Scientist: A protein surface that mixes hydrophobic side chains with charged ones poses a problem: a binder has to displace water without leaving buried polar groups unpaired. Here the surface belongs to a DUF971 domain-containing protein from Paraburkholderia, and the binder is a nanobody, numbered sequentially rather than by an antibody scheme.

The target sequence is: MNSPRHIEVDQRARTLTLHWPDGATQRIAHRLLRQICPCSECKRHRLEGAEPVVPDDIAVLEIHPAGYGAQLRFSDGHERGIFPWAFLERLQAGDGHIDVRGEPKQ

The starting nanobody is: QVQLQESGGGLVQAGGSLRLSCAVSGIIFSDYYLYWYRQAPGKQRELVAIILPGGNPYYADSAKGRFTISRDNTKNTVYLQMDNLKPEDTAVYYCNAFDGEDDYWGQGTQVTVSS

This is the structural model for those sequences.
């Protein structure tokens, strides 16, 4: 399992930056992290069609490393999300830079 | 035994369209995050799109506005509709299924976009 050597939280820019051991730098929007949260509560809500709307100004307030991943605390009060390092790494775009965005269905 | 099989790749002229399919067996399909990745010659594999359990899609910048990921849980199949294709989209496209713990990959399908 690969884990980052350094993580930066930028609340003004609303980005999480991961620095990987191979030198890759990965930047992920706080909003995306909240939208894709892998916790069991979020998964259940998505399967039931009850997923909450994530505010445009959502921010990561705290990050707590937990061995295999990091717990993120969000400004909407959501704090159940532990994001495994493998889950975050798979968002990597090959050159160490990604910006993954969703479009709501019309 | 888990199997992921991509299809729908091929040769297409720039500006054209292709629809990729990935048929999945051996898992509870509706529980999985489904991904499309691509890898061009000499480049690292890169994320193209994600579709969550429940159907919400997300895209890399390179795909936004041109590609659409979708899933059909009755057919255990994830799709990537690719429109307005460019030579830069030439790559092997891989589907992937992930449930937070287990990670399964297909063998890939070649997409070649000629100018």
């Amino acid at each position: 399992m690969n884990s980052p050597r350094h993580i930066e939280v930028d609340q003004r820019a609303r980005t999480l930056t991961l620095h990987w051991p191979d030198g890759a730098t990965q930047r992920i929007a706080h909003r995306l992290l909240r939208q894709i949260c892998p916790c069991s509560e979020c998964k259940r809500h998505r399967l039931e069609g009850a997923e909450p709307v994530v505010p445009d100004d959502i921010a990561v307030l705290e990050i707590h490393p937990a061995g295999y991943g990091a717990q993120l605390r969000f400004s909407d009060g959501h704090e159940r999300g532990i994001f495994p390092w493998a889950f975050l790494e798979r968002l990597q775009a090959g050159d160490g830079h990604i910006d993954v965005r969703g479009e709501p269905k019309q | 035994q888990v199997q992921l099989q991509e299809s729908g790749g091929g040769l297409v002229q720039a500006g054209g369209s292709l629809r990729l399919s990935c048929a999945v067996s051996g898992i509870i399909f509706s529980d999985y995050y489904l991904y499309w990745y691509r890898q061009a010659p000499g480049k690292q594999r890169e994320l193209v799109a994600i579709i969550l359990p429940g159907g919400n899609p997300y895209y890399a910048d390179s795909a936004k506005g041109r590609f659409t990921i979708s899933r059909d849980n009755t057919k255990n199949t994830v799709y990537l509709q690719m429109d307005n294709l460019k030579p830069e989209d030439t790559a092997v496209y891989y589907c992937n299924a992930f449930d937070g713990e287990d990670d399964y990959w297909g063998q890939g399908t070649q997409v070649t976009v000629s100018s």

Colleague: However plausible they look, all the structures and binding effects here are computed, not measured. The starting design is the current lead until a step improves on it.

Scientist: If p.Phe98Tyr is adopted in the binder's CDR3, is it worth keeping?

Colleague: Not especially; predicted binding barely changes, so the lead stays. Either ring rests against target Phe87 and Arg90, and the added hydroxyl finds no partner. Elsewhere, binder Asp61 gains a hydrogen bond to target His97, without evident benefit.

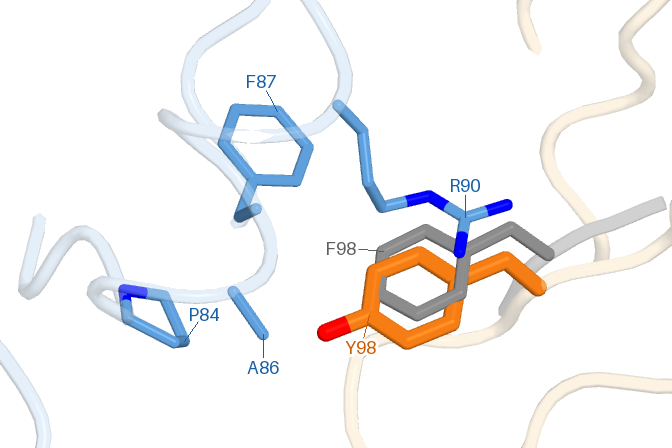
The p.Phe98Tyr substitution, with the old side chain gray, the new one orange, and target Pro84, Ala86, Phe87 and Arg90 blue. These views use one predicted model apiece and draw its polar contacts as dashes; the text follows the consensus of the predictions, so the two can differ.

Scientist: Good or bad for binding: p.Asn56Thr, in CDR2?

Colleague: Bad, by prediction, and it is dropped. Asn56 hydrogen-bonds to target Glu51, whereas the variant cannot be placed reliably on the target. Threonine's shorter, branched side chain may fail to reach that carboxylate.

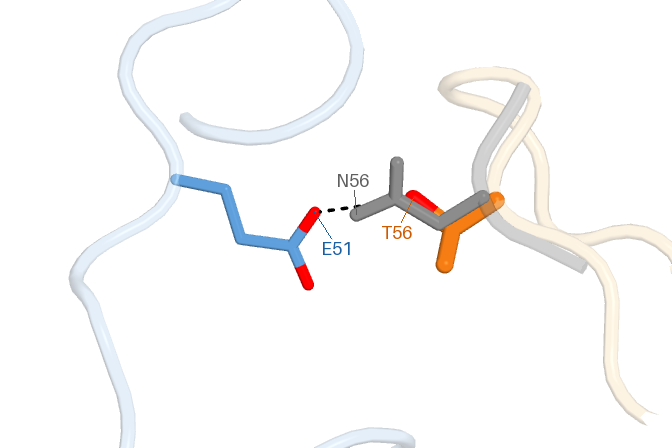
The p.Asn56Thr substitution with target Glu51.

Scientist: Does p.Tyr33Arg/p.Gly54Leu compromise recognition of the target?

Colleague: Yes, predicted recognition suffers severely, and the lead stands. Tyr33 in CDR1 hydrogen-bonds to target Arg46 and the backbone of Ile36 and Cys37, and lies against Phe87. Gly54 in CDR2 only grazes target Arg46. The variant has no dependable pose. Trading that ring for a positive charge near an arginine looks costly, but the leucine could also contribute.

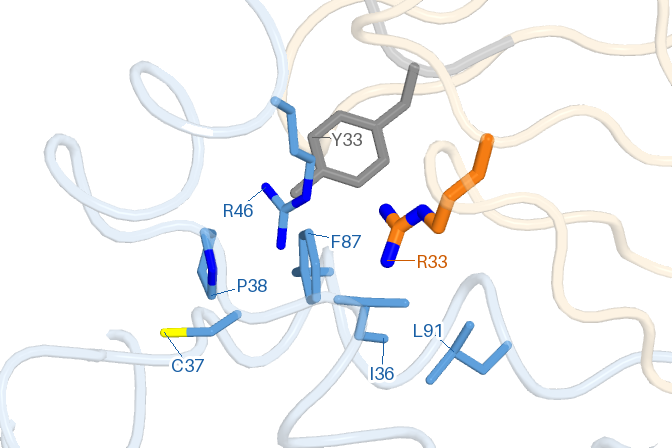
The p.Tyr33Arg substitution with target residues including Ile36, Cys37, Arg46 and Phe87.

Scientist: Is p.Tyr35Asn/p.Pro57Ile a gain or a loss, in your view?

Colleague: Seemingly a loss in modelled binding, so neither is kept. Tyr35 in CDR1 leans on target Arg90, and Pro57 in CDR2 just brushes target Gly102. The new arrangement is uncertain. Losing either the aromatic face or proline's backbone restraint might be responsible.

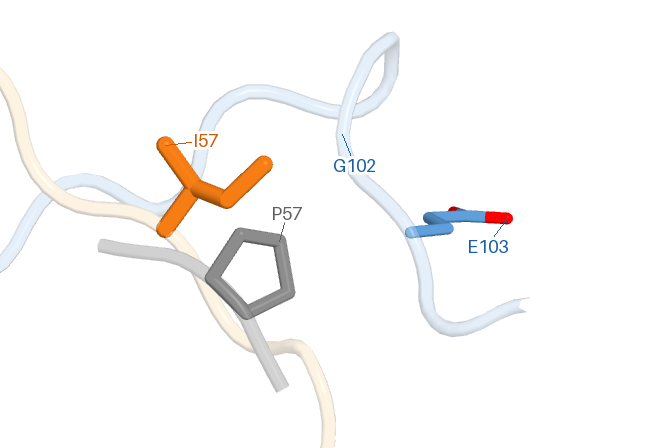
The p.Pro57Ile substitution with target Gly102 and Glu103.

Scientist: Consider p.Asn56Asp/p.Tyr58His, both in CDR2. Does it raise, lower or preserve binding?

Colleague: It lowers predicted binding and is set aside. No trustworthy pose emerges, but aspartate would turn a hydrogen-bond donor into a negative charge facing target Glu51. Histidine also offers less hydrophobic surface where Tyr58 covers target Leu32, Gln35 and Ile36. The two effects cannot be separated.

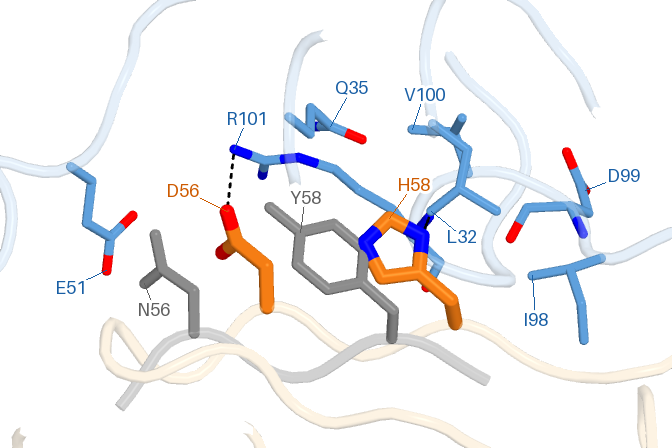
The p.Asn56Asp/p.Tyr58His substitutions with target residues including Leu32, Gln35 and Glu51.

Scientist: Does p.Gly55Arg/p.Tyr58Asn still hold onto the target as well as the current lead?

Colleague: No, it is expected to hold on less well, and is dropped. Gly55 in CDR2 has no stable target contact, and the variant's contacts are unresolved. Small, polar asparagine probably covers target Leu32 and Ile36 poorly compared with tyrosine, though the arginine may hurt too.

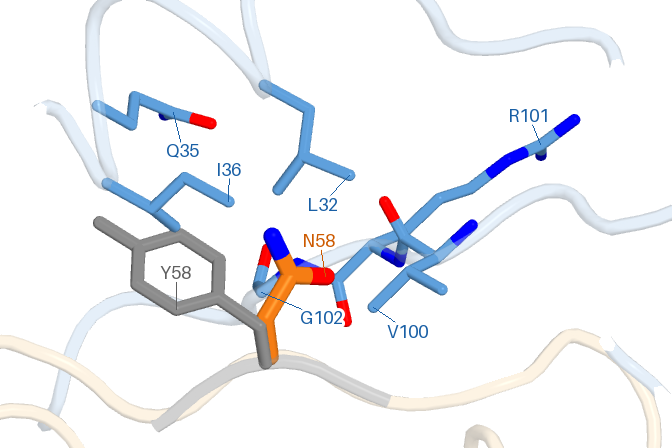
The p.Tyr58Asn substitution, overlaid on the earlier design's pose, with target residues including Leu32, Gln35 and Ile36.

Scientist: Would p.Gly55Trp alone be worth keeping?

Colleague: No, computed binding declines. Contacts do not explain it, since glycine has no steady one to lose and the variant's placement is unclear. Perhaps this turn needs a backbone shape that glycine adopts most easily.

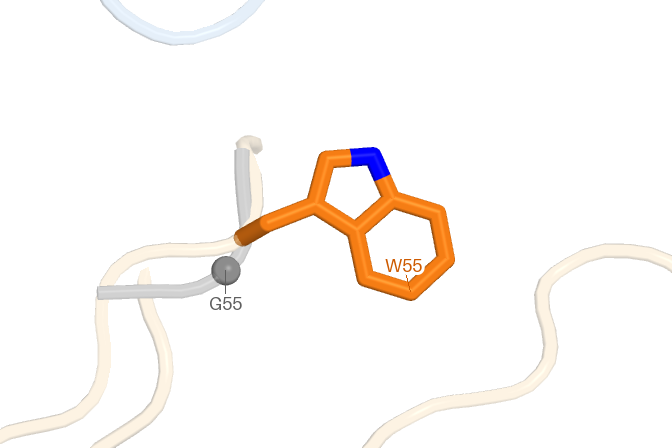
The p.Gly55Trp substitution, with no target residue near enough to draw.

Scientist: Is p.Leu52His/p.Gly100Leu good or bad for binding?

Colleague: Very bad, in the prediction, so the lead is unchanged. Leu52 in CDR2 sits against target Ile36 and Arg46, while Gly100 in CDR3 hardly reaches target Pro84. With no credible pose for the variant, this step alone cannot apportion the blame.

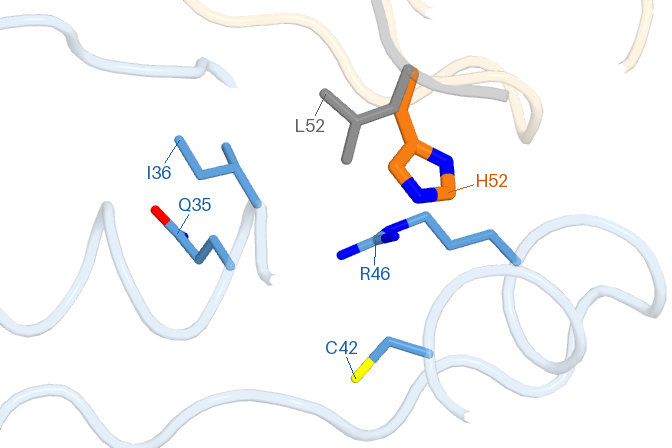
The p.Leu52His substitution, overlaid on the earlier design's pose, with target Gln35, Ile36, Cys42 and Arg46.

Scientist: Does p.Leu52Asp compromise recognition?

Colleague: Yes, modelled recognition is compromised, and leucine stays. Aspartate might seem a natural partner for target Arg46, but no reliable pose supports that pairing. Leucine's nonpolar contact with target Ile36 and the arginine's side chain is probably worth more.

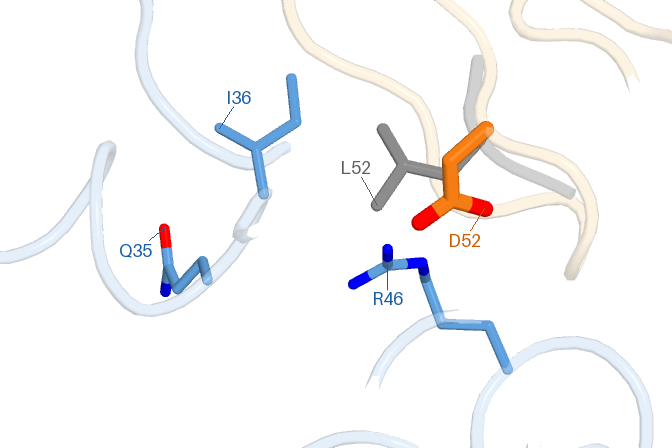
The p.Leu52Asp substitution with target Gln35, Ile36 and Arg46.

Scientist: Would you call p.Ser30Phe, in CDR1, a gain or a loss?

Colleague: Seemingly a wash for predicted binding, so it is not adopted. Serine skims target Leu47 and phenylalanine settles against it, but an added hydrophobic contact does not necessarily pay.

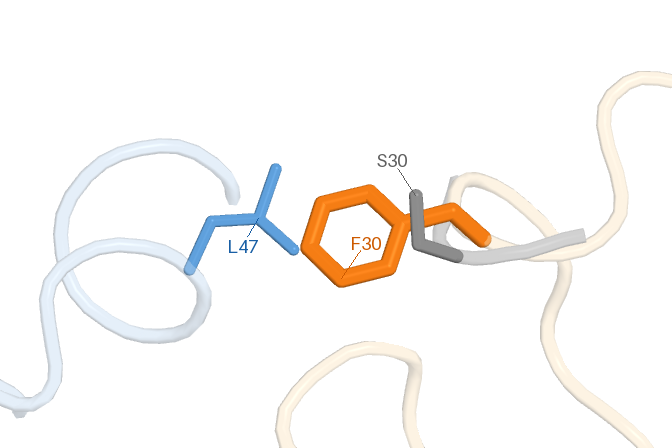
The p.Ser30Phe substitution with target Leu47.

Scientist: Consider p.Tyr58Leu. Does binding rise, fall or hold?

Colleague: It roughly holds in the prediction, and the lead stays. Leucine keeps target Leu32 and exchanges Gln35 and Ile36 for target Val100. That suggests hydrophobic bulk matters more here than tyrosine's hydroxyl.

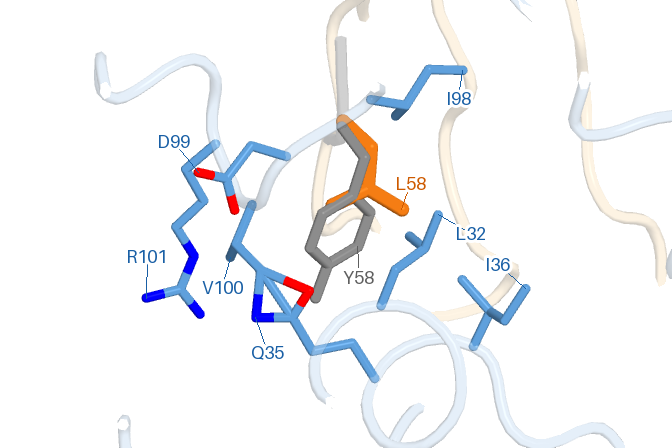
The p.Tyr58Leu substitution with target residues including Leu32, Gln35, Ile36 and Val100.

Scientist: With p.Gly100Leu alone, does the binder hold on as well as before?

Colleague: Yes, and even better by prediction, making this the current lead. Where glycine scarcely meets target Pro84, leucine nestles against Pro38, Pro84 and Phe87, plausibly shielding a nonpolar patch from water. This points to His52 as the likely trouble in the earlier pair.

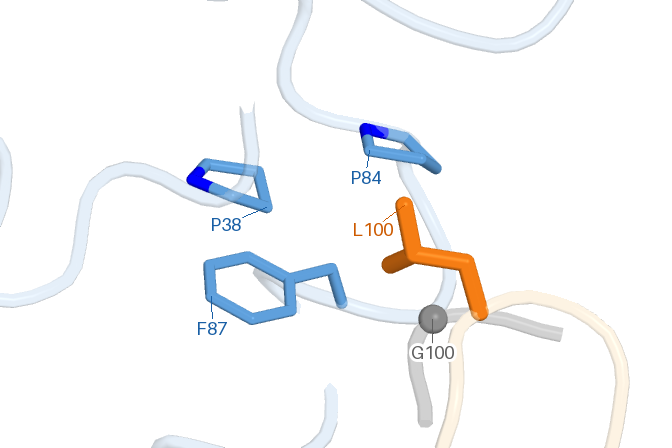
The p.Gly100Leu substitution with target Pro38, Pro84 and Phe87.

Scientist: If p.Tyr35Glu/p.Tyr58Thr is added, is it worth keeping?

Colleague: No, predicted binding declines steeply. One ring is removed from target Arg90 and another from the patch around target Leu32, and the variant finds no convincing pose. Any attraction between glutamate and arginine apparently fails to cover the combined cost.

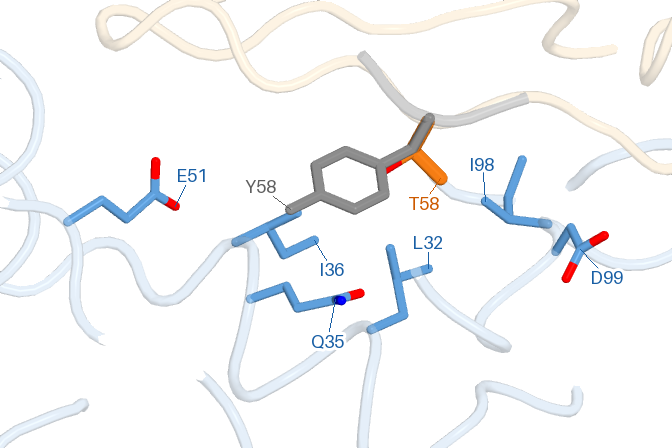
The p.Tyr58Thr substitution, overlaid on the earlier design's pose, with target residues including Leu32, Gln35 and Ile36.

Scientist: Good or bad: p.Asp31Glu/p.Tyr58Phe?

Colleague: Good for computed binding, and both enter the lead. Asp31 in CDR1 rests on target Lys43; the longer glutamate adds a salt bridge to it and reaches target Leu47. Phe58 keeps tyrosine's contacts and adds target Ile98 and Val100. Elsewhere, binder Asp99 pairs with target Lys43, and binder Asp61 meets target Gly96. Either substitution, or both, could supply the gain.

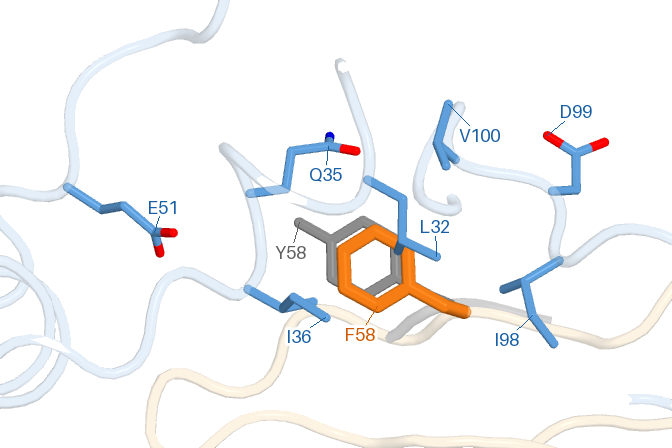
The p.Tyr58Phe substitution with target residues including Leu32, Gln35, Ile36, Ile98 and Val100.

Scientist: Does p.Pro53Asp, in CDR2, compromise recognition?

Colleague: No, predicted recognition improves, and it is carried forward. Proline makes only glancing contact with target Arg46 and Leu47, whereas aspartate forms salt bridges with target Lys43 and Arg46. That seems to outweigh binder Glu31 losing its hold on Lys43. Binder Asp61 also leaves target Gly96, while binder Glu46 meets target Gly94.

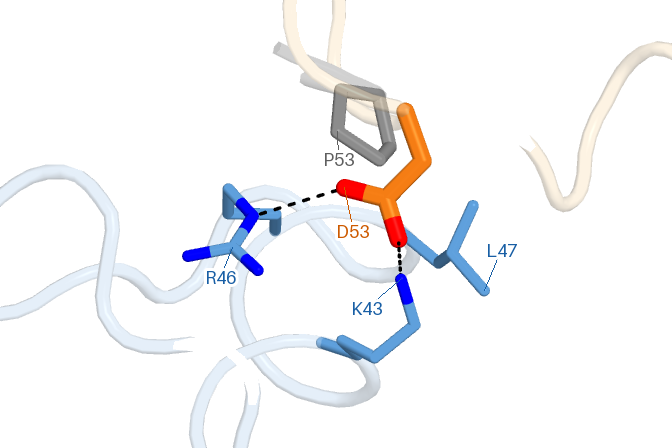
The p.Pro53Asp substitution with target Lys43, Arg46 and Leu47.

Scientist: On this lead, is p.Phe98Tyr a gain or a loss?

Colleague: Seemingly a gain in modelled binding, and it joins the lead. The ring still lies against target Phe87 and Arg90. Binder Leu100 renews its contact with target Pro38, and binder Glu46 loses its contacts with target Gly94. These shifts do not clearly explain why a previously neutral substitution now helps; its value appears to depend on the surrounding sequence.

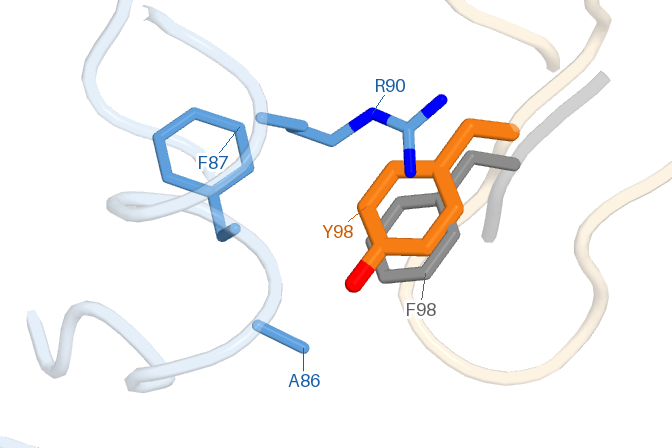
The p.Phe98Tyr substitution with target Ala86, Phe87 and Arg90.

Scientist: Consider p.Leu52Ile. Does it raise, lower or preserve binding?

Colleague: It lowers predicted binding, so leucine remains. Isoleucine keeps target Ile36 and Arg46 and adds Gln35, but other contacts shift. Binder Tyr33 gains packing with target Ile36 while losing it with Arg46, along with its hydrogen bond to the Cys37 backbone. Binder Phe58 picks up target Arg31, and binder Tyr35 leaves target Arg90. Branching nearer the backbone may unsettle the wider fit.

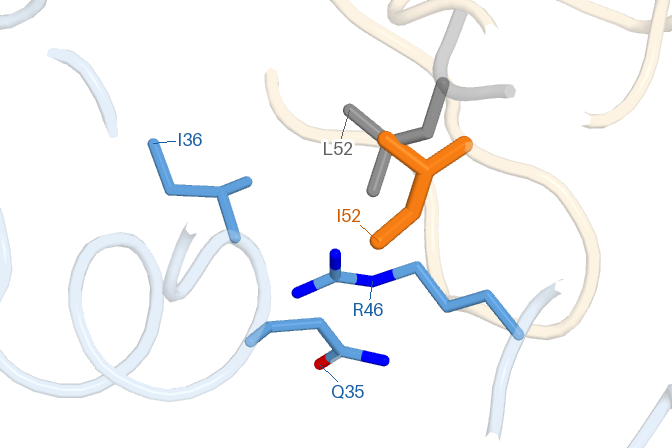
The p.Leu52Ile substitution with target Gln35, Ile36 and Arg46.

Scientist: Does p.Leu52Gly hold onto the target as well as the current lead?

Colleague: No, it is predicted to hold on far less well, and is discarded. Glycine makes no lasting contact where leucine meets target Ile36 and Arg46. Binder Tyr33 again loses its bond to target Cys37, Tyr35 leaves target Arg90, and Asp53 loses its salt bridge to target Lys43. New packing by binder Glu31, Tyr33 and Ile50 does not compensate. Leu52 seems to support the interface around it.

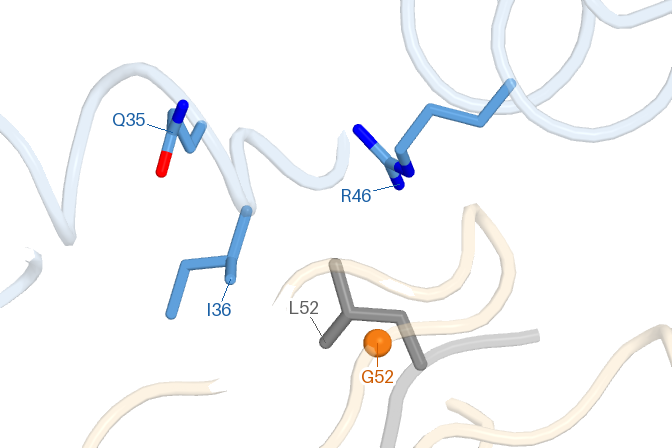
The p.Leu52Gly substitution with target Gln35, Ile36 and Arg46.

Scientist: Which design comes out best overall?

Colleague: The one carrying p.Asp31Glu/p.Pro53Asp/p.Tyr58Phe/p.Phe98Tyr/p.Gly100Leu. It is predicted to bind far better than the start, with a confidently modelled interface.

Its sequence is: QVQLQESGGGLVQAGGSLRLSCAVSGIIFSEYYLYWYRQAPGKQRELVAIILDGGNPFYADSAKGRFTISRDNTKNTVYLQMDNLKPEDTAVYYCNAYDLEDDYWGQGTQVTVSS

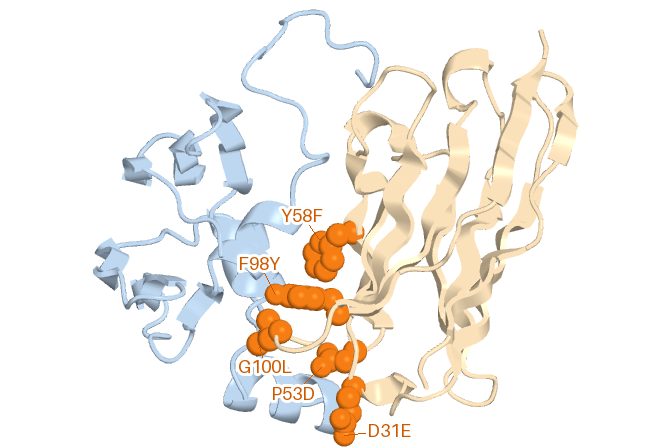
The whole final complex, with the target pale blue, the binder pale orange, and side chains that differ from the start as orange spheres.

Scientist: So what does this target want from a binder?

Colleague: The predictions favor hydrophobic cover with well-placed polar partners. Binder Tyr33 bonds to target Arg46 and the backbone of Ile36 and Cys37, with binder Leu52 packed alongside. Target Arg90 is surrounded by the binder's Tyr35 and Tyr98 rings, hydrogen bonds from Tyr37 and Asn96, and a salt bridge from Asp103.

They also favor an acid at binder position 53 for target Lys43 and Arg46, asparagine at 56 for target Glu51, a sizeable hydrophobic residue at 58 for the target's Leu32 patch, and leucine at 100 for target Pro38, Pro84 and Phe87. The case for binder Glu31 is weaker, since it is never tried alone and its salt bridge does not persist.

On the binder, they disfavor replacing Leu52, even with isoleucine, putting threonine at 56, or adding bulk at Gly55. Swapping the rings at 33, 35 or 58 for polar or charged side chains also looks unfavorable, though that evidence comes only from paired substitutions.